Substitutions in a minibinder against Mitsuokella cyclohexadienyl dehydratase

Target, cyclohexadienyl dehydratase from Mitsuokella: MGITVLRREQQTVLRVGTTGDYRPFTWLRPDGQYEGLDIEWMKRLGRDLGFRVAFVATSWPHLHEELTAGAFEAAIGGISSTRERRQTFLVSEVYRQTGKTILCRSEDAGRYRSLGGLDRPSVRVMFNPGGTNEAFVRRFLTHAAWICHEQNGEIPARIVAGEADVMMTETVEAAYHAARDPRLCAPLLTQPFTHEGFAVLLARGQNGLLRRINAYLAAHPSCVHGE

Starting minibinder: LAGMTKFQIQEKLDELLDLAFKYRRKMDAAIRAGDRASFEFYKGKYREQMAKVLAFAAASGSPLFGYLQGKLREASEDFDRAFGKS

A model of the two together, with the target as the first chain:
């Protein structure tokens, strides 16, 4: 008499890389705890799927190499689903829609009405390295003055301080800052330059987790809008 | 276009643009090298590829259509000054 022993998936903790520098999605507080829309969503996903989440610090320039090296199994926090990422990693279905736009000083809102107005040598465009903001600037703003700033979370304050004229970002971050600091404005918010989506980035070999995440997203369509 | 999401449309546009930018870089390199034959070859490839880019951008309603159309006009003026009329 033989009894087939069923293989049980053994996953109690998922390590999730996050930059902690990208409000409102992922922010590292001074007390060392992560907060934000994507942080809370990932914690809820873990509870509903039956695993615990441990957030691991990463940066935009090192995210891909650290995921490849196994520093974490997944990553979240305003990470665009791109063809390059899908070729290298597993990428979930989109959970949030967004698009590229700018943030600038409120006094300059009338100056920046189109990509053509941005792509001039007199315009200093600040962006973080290693992600889609840098890729967009290098592709489309070839005549502008580029200022690459490693600390994404510092860029809005540096725009206010006059160290650059515009930040390259996306609609949710731009709206967040414009709503909370009257010195900042997102003049092109309703007409983003691109249509992009945020997704969970997974290490290769996480096909089981990918299927579970995508099934969860299909069952909870309200997650796509951050509600 | 049939059945494509906004994300798939954007990704296809990016794919088409990648090839156009590759040809543009080849043209710029040909100018720096004084290589008129390579310049004329890649100018033809660039114009052909940008026609595909603009057709797709127009058909899909891309917010980048007008900007890309303007970039092609600017590039054409630059081409005329490089190895064109002299």
């Amino acid at each position: 008499m033989g009894i087939t022993v069923l293989r049980r998936e053994q996953q109690t903790v998922l390590r999730v890389g996050t930059t902690g520098d990208y409000r409102p999605f992922t922010w590292l507080r001074p007390d060392g705890q992560y907060e934000g829309l994507d942080i809370e969503w990932m914690k809820r996903l873990g509870r509903d799927l039956g695993f615990r989440v441990a957030f691991v610090a990463t940066s935009w320039p090192h995210l891909h190499e650290e995921l490849t090296a196994g520093a974490f199994e997944a990553a979240i926090g305003g990470i665009s689903s791109t063809r390059e990422r899908r070729q290298t990693f597993l990428v979930s279905e989109v959970y949030r829609q967004t698009g590229k736009t700018i943030l600038c000083r409120s006094e300059d809102a009338g100056r920046y009405r189109s990509l053509g107005g941005l792509d001039r040598p007199s315009v200093r465009v600040m962006f973080n390295p290693g992600g889609t903001n840098e890729a967009f600037v290098r592709r489309f703003l070839t005549h502008a003055a580029w200022i690459c700033h490693e600390q994404n979370g510092e860029i809005p304050a540096r725009i206010v301080a006059g160290e650059a004229d515009v930040m390259m970002t996306e609609t949710v971050e731009a709206a967040y800052h414009a709503a909370r600091d009257p010195r900042l404005c997102a003049p092109l918010l309703t007409q983003p330059f691109t249509h992009e989506g945020f997704a969970v980035l997974l290490a290769r070999g996480q096909n089981g987790l990918l299927r579970r995440i995508n099934a969860y997203l299909a069952a909870h369509p309200s997650c796509v809008h951050g509600e | 276009l049939a059945g494509m999401t906004k994300f798939q449309i954007q990704e296809k546009l990016d794919e088409l643009l990648d090839l156009a930018f590759k040809y543009r870089r080849k043209m710029d390199a040909a100018i720096r090298a004084g290589d008129r034959a390579s310049f004329e070859f890649y100018k033809g490839k660039y114009r052909e590829q940008m026609a595909k880019v603009l057709a797709f951008a127009a058909a899909s309603g891309s917010p980048l259509f007008g900007y890309l159309q303007g970039k092609l006009r600017e590039a054409s003026e630059d081409f005329d000054r490089a190895f064109g009329k002299s």

All structures and binding effects described here are predicted by computation, and none is measured at the bench.

1. Q: What does E11R, in the binder's first helix, do to the starting design? A: Predicted affinity stays about the same. Binder Glu11 forms a salt bridge with target Arg86 and a hydrogen bond to the backbone of target Arg83. Arg11 instead hydrogen-bonds to target Ser81 and lies against Arg86, bringing two positive charges together. The new contacts may offset the lost ones and the repulsion. The starting design remains the running best.

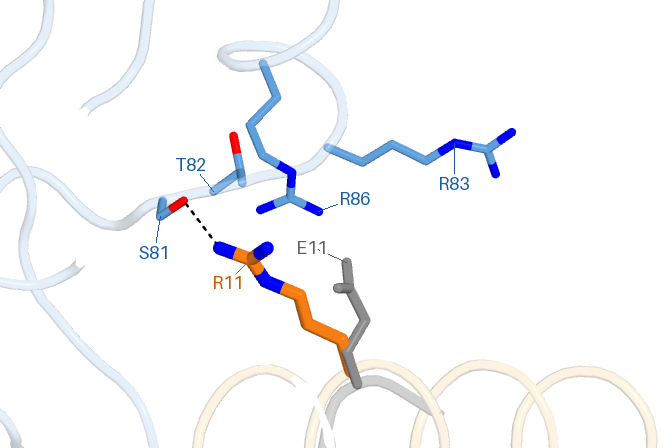
E11R beside target Ser81, Thr82, Arg83 and Arg86, with the old side chain in gray, the new one in orange and target residues in blue. In every panel, a dashed line is a polar contact in that particular model; the text counts only contacts that most of the models share.

2. Q: How does E11D fare at the same position? A: This variant is predicted to bind more tightly. Binder Asp11 keeps the salt bridge with target Arg86 and gives up the hydrogen bond to the backbone of target Arg83. It gains no contact, so the contacts alone do not explain the improvement. Possibly the shorter, less flexible side chain pays a smaller price for being held in place. E11D joins the running best.

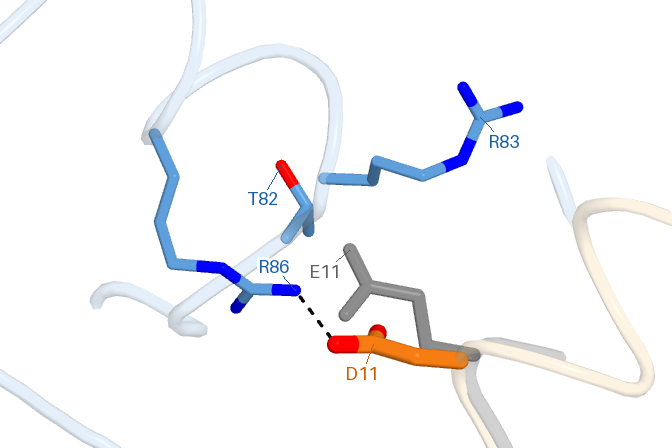
E11D with target Thr82, Arg83 and Arg86.

3. Q: What follows from F21H, further along the first helix? A: The modelled interaction gets weaker. Binder Phe21 rests against target Arg139, whereas His21 finds no lasting partner, and binder Gln10 also loses its packing against target His195. Arginine offers a long hydrocarbon stem and a flat head for a ring to lie on, and the smaller, more polar histidine may suit that surface less well. Phe21 stays.

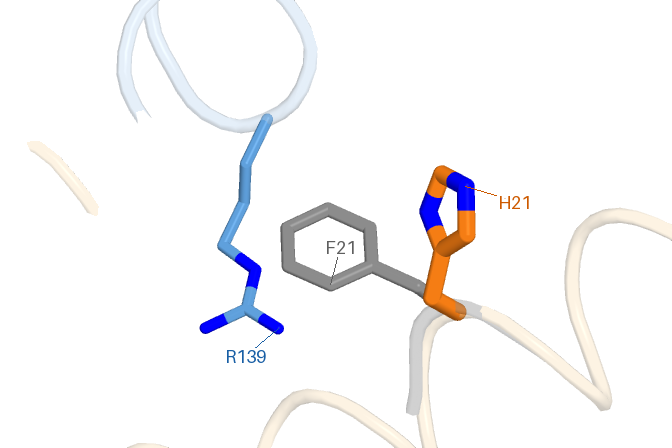
F21H with target Arg139.

4. Q: And what does F21Y do there? A: Predicted affinity decreases. Binder Tyr21 keeps the six-membered ring but does not hold the contact with target Arg139. Elsewhere, binder Leu68 gains packing against target Phe140, while binder Pro63 loses its contact with target Phe193. Together with the histidine result, this suggests that the position prefers a ring without polar groups. The running best keeps Phe21.

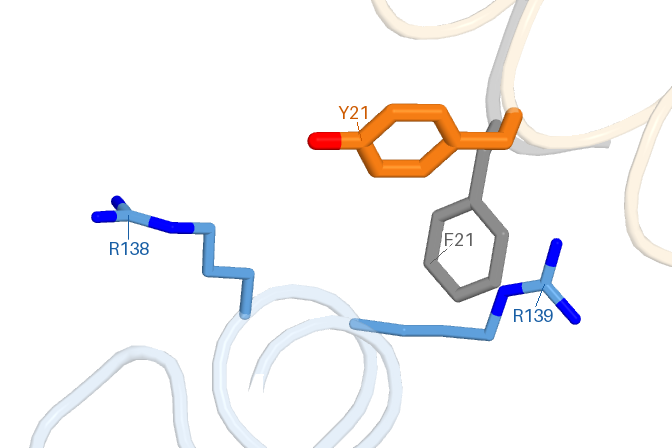
F21Y with target Arg138 and Arg139.

5. Q: What is the effect of E74L, in the binder's third helix? A: It is expected to hurt binding. Binder Glu74 makes a hydrogen bond to target His143. Leucine has no side-chain group that can do this, and it settles against nothing else on the target. The likely cost is a polar contact given up with nothing in return, and the substitution is dropped.

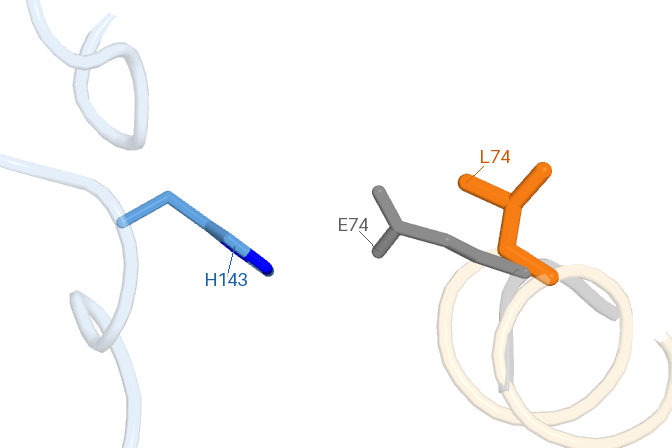
E74L with target His143.

6. Q: How does the design respond to L17Y, in the first helix? A: It is predicted to bind far more weakly. Binder Leu17 sits against target Phe140, a pairing of two nonpolar side chains. With tyrosine, the binder cannot be placed reliably on the target, so there are no new contacts to interpret. One plausible reason is that the larger, rigid ring and its hydroxyl do not fit where leucine does. Leu17 is retained.

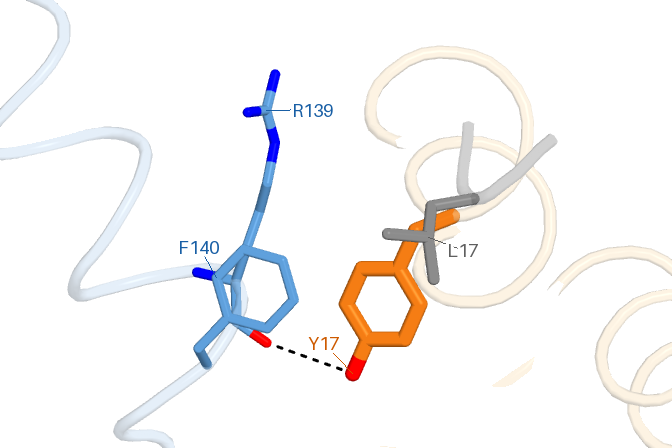
L17Y with target Arg139 and Phe140.

7. Q: What happens with Q10E, also in the first helix? A: The modelled interaction is about as strong as before. Like Gln10, binder Glu10 lies against target Thr194 and His195 and hydrogen-bonds to the His195 backbone, so the site appears to accept either of these similarly shaped polar side chains. Binder Asp14 gains a salt bridge with target Arg83 and a backbone hydrogen bond with target Arg139, and binder Leu17 now touches Arg139 too. These extra contacts bring no clear predicted benefit, and Gln10 stays.

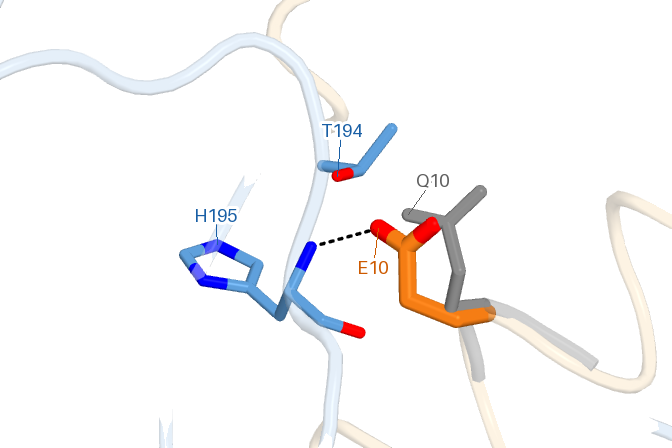
Q10E with target Thr194 and His195.

8. Q: What does L68K, in the third helix, do? A: Predicted affinity decreases sharply. Binder Leu68 only grazes target Phe140, yet the lysine variant has no dependable bound arrangement. So slight a contact does not explain so large an effect. Lysine may bring a charge into nonpolar surroundings, or leucine may help hold the binder's own helices together. The running best keeps Leu68.

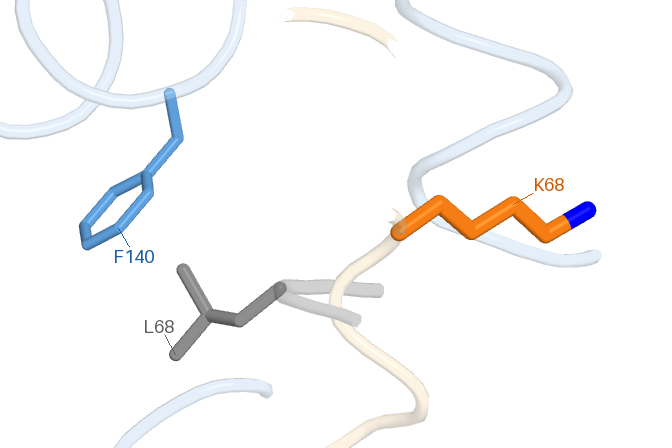
L68K, with the variant laid onto the earlier design's pose beside target Phe140.

9. Q: How does F7T, near the start of the first helix, turn out? A: The modelled interaction gets much weaker. Binder Phe7 nestles among target Val94, Gln97, His195, Glu196 and Gly197, whereas the threonine variant yields no trustworthy complex. A broad aromatic ring can span this patch of strand and loop residues, and the small, polar threonine probably leaves much of it uncovered. Phe7 remains.

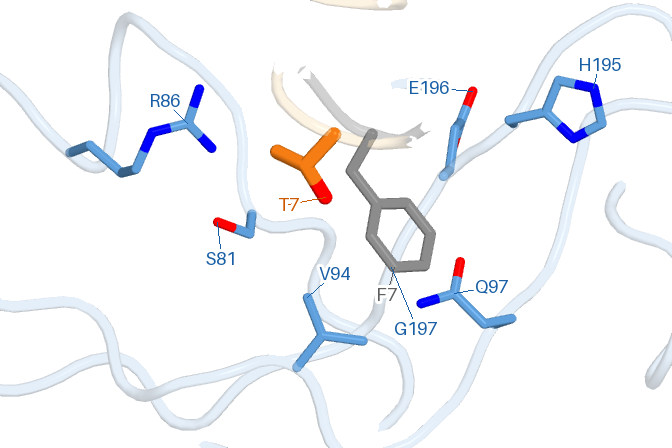
F7T with target Ser81, Arg86, Val94, Gln97, His195, Glu196 and Gly197.

10. Q: What comes of Q10L, in the first helix? A: This substitution is expected to hurt binding badly. Binder Gln10 both fits against target Thr194 and His195 and hydrogen-bonds to the His195 backbone. With leucine, the binder's position on the target becomes uncertain. Glutamate keeps the hydrogen bond and is tolerated, while a leucine side chain cannot make it, which points to the polar tip as the important feature. Q10L is set aside.

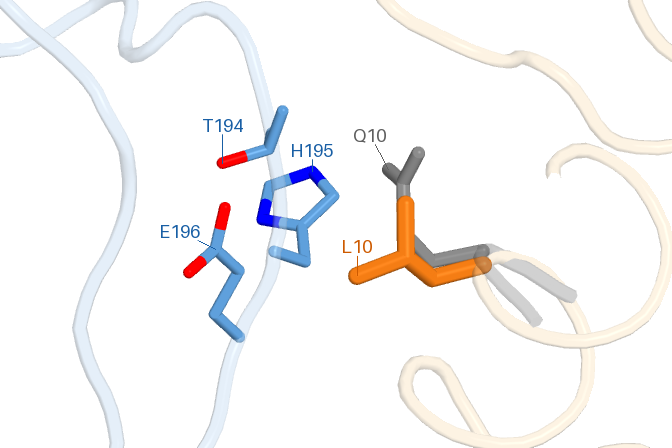
Q10L with target Thr194, His195 and Glu196.

11. Q: Returning to binder position 7, what does F7S do? A: The variant is predicted to bind much more weakly. Serine is smaller still than threonine, and again no reliable bound structure emerges. Both results suggest that a small hydroxyl-bearing side chain cannot replace the ring's packing against target Val94, Gln97 and the stretch from His195 to Gly197. The running best keeps Phe7.

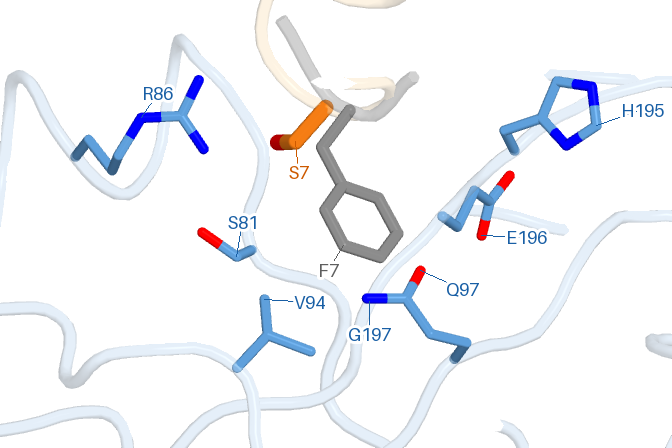
F7S with target Ser81, Arg86, Val94, Gln97, His195, Glu196 and Gly197.

12. Q: What is the effect of L64I, in the loop before the binder's third helix? A: Predicted affinity increases. Binder Leu64 touches only Phe140 on the target, while Ile64 keeps that contact and also reaches target Leu115 and Phe193. The two side chains have the same size, but isoleucine branches closer to the backbone. That shape seems to fit this nonpolar cluster more fully. L64I is carried forward with E11D.

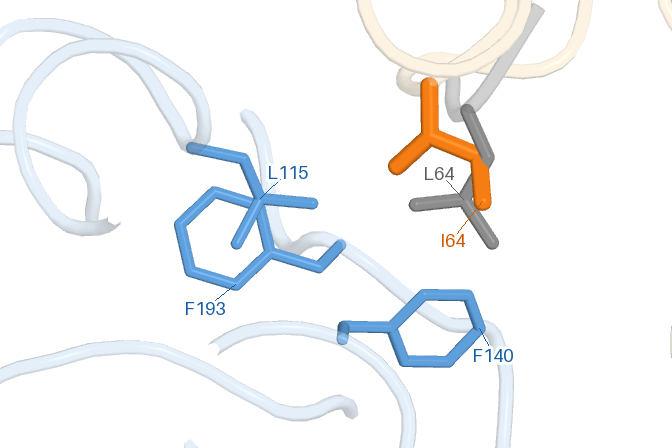
L64I with target Leu115, Phe140 and Phe193.

13. Q: How does K71H, in the third helix, fare? A: The modelled interaction gets far weaker. Binder Lys71 forms a salt bridge with target Asp119 and a hydrogen bond to target Thr142. His71 makes neither and only brushes Thr142. Histidine is shorter and mostly uncharged at neutral pH, so it probably lacks both the reach and the charge for this site. Lys71 stays.

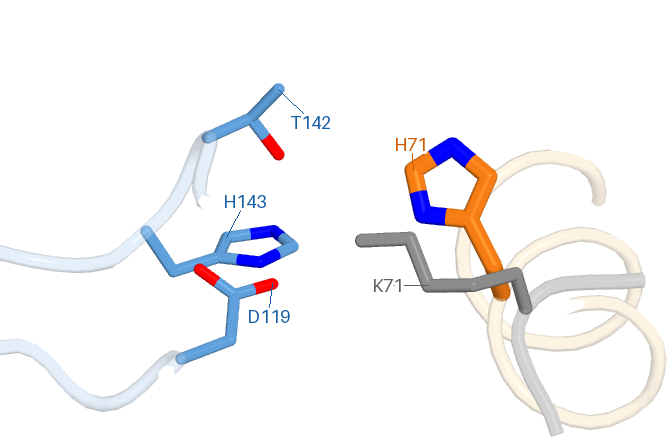
K71H with target Asp119, Thr142 and His143.

14. Q: What happens with Y67F, one turn earlier in that helix? A: It is expected to help binding. Binder Tyr67 lies against target Leu115, Gly116, Asp119 and Phe140, with hydrogen bonds to Asp119 and the Phe140 backbone. Phe67 loses both bonds and the Asp119 contact but keeps the other packing. Meanwhile, binder Lys71 gains a hydrogen bond to the Phe140 backbone, binder Lys6 gains one to target Gln97, and binder Glu74 comes near the like-charged Asp119. The hydroxyl's bonds may not have repaid the cost of taking it out of water, and removing it may let Lys71 settle better. Y67F enters the running best.

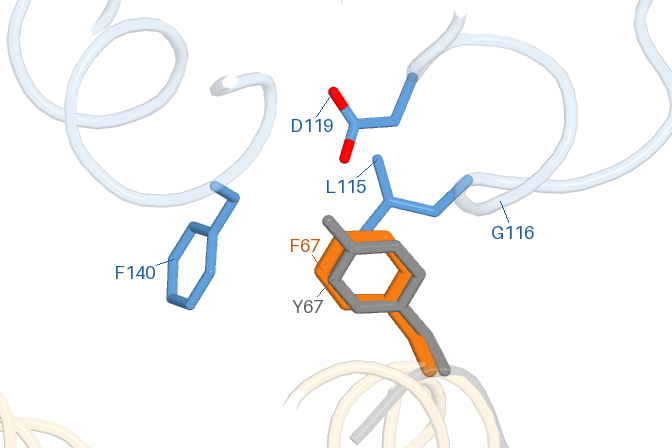
Y67F with target Leu115, Gly116, Asp119 and Phe140.

15. Q: What does I64H do in the binder's loop? A: Predicted affinity decreases steeply. Binder Ile64 fits against target Leu115, Phe140 and Phe193, and with histidine no convincing placement of the binder is found. A flat, polar ring is probably a poor match for a nonpolar cluster whose side chains offer it no hydrogen-bonding partner. Ile64 is kept.

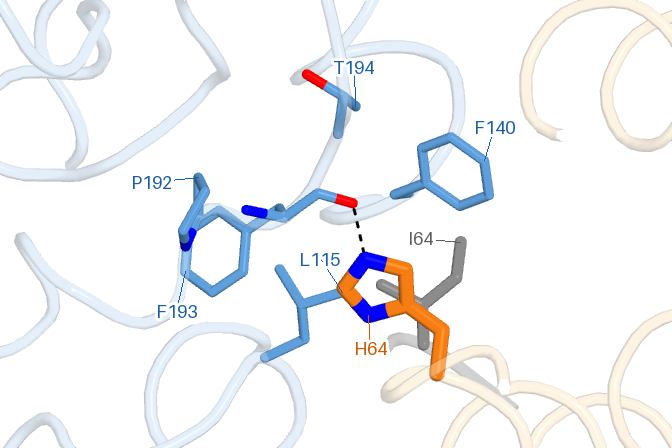
I64H with target Leu115, Phe140, Pro192, Phe193 and Thr194.

16. Q: How does Q10V, in the first helix, compare with the running best? A: It is predicted to bind far more weakly. Binder Val10 still touches target His195 but loses the hydrogen bond to its backbone and the contact with target Thr194. Binder Lys6 also loses its hydrogen bond to target Gln97. Binder Asp14 gains salt bridges with target Arg83 and Arg139 and a backbone hydrogen bond with Arg139, but these do not compensate. As with leucine, the missing polar tip is a likely cause, and Gln10 stays.

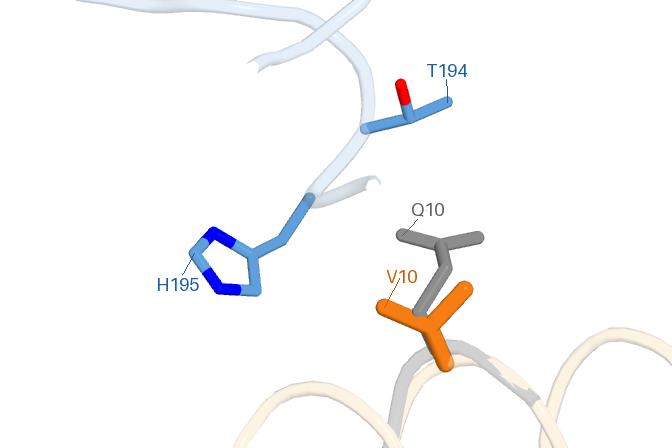
Q10V with target Thr194 and His195.

The best design overall carries E11D/L64I/Y67F. It is predicted to bind far more tightly than the starting design, and its interface is modelled with confidence.

Final sequence: LAGMTKFQIQDKLDELLDLAFKYRRKMDAAIRAGDRASFEFYKGKYREQMAKVLAFAAASGSPIFGFLQGKLREASEDFDRAFGKS

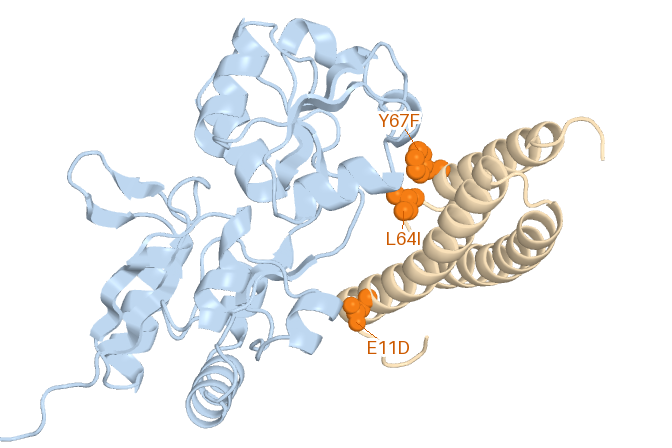
The whole final complex, with the target in pale blue, the binder in pale orange and the side chains that differ from the start as orange spheres.

Against this target, the predictions favor well-fitted nonpolar side chains in two areas. Binder Phe7 covers the target patch formed by Val94, Gln97 and His195 to Gly197. Binder Leu17, Ile64 and Phe67 gather around target Phe140, with Ile64 and Phe67 also reaching target Leu115, while binder Phe21 lies against target Arg139 and Phe140. Fine differences matter here: isoleucine is preferred to leucine at binder position 64, and phenylalanine to tyrosine at positions 21 and 67.

Around this packing, the predictions favor specific polar partners. Binder position 10 suits glutamine or glutamate, either of which can bond to the backbone of target His195. Binder Asp11 pairs with target Arg86, binder Lys71 with target Asp119 and Thr142, and binder Glu74 with target His143.

The binder substitutions most worth avoiding, by predicted cost, are small polar residues at position 7, leucine or valine at 10, tyrosine at 17, histidine at 64 or 71, and lysine at 68. Polar rings at 21 and leucine at 74 are also expected to hurt, though less. Extra salt bridges and hydrogen bonds are no guarantee of tighter predicted binding, which seems to depend more on how well each side chain fits its own site.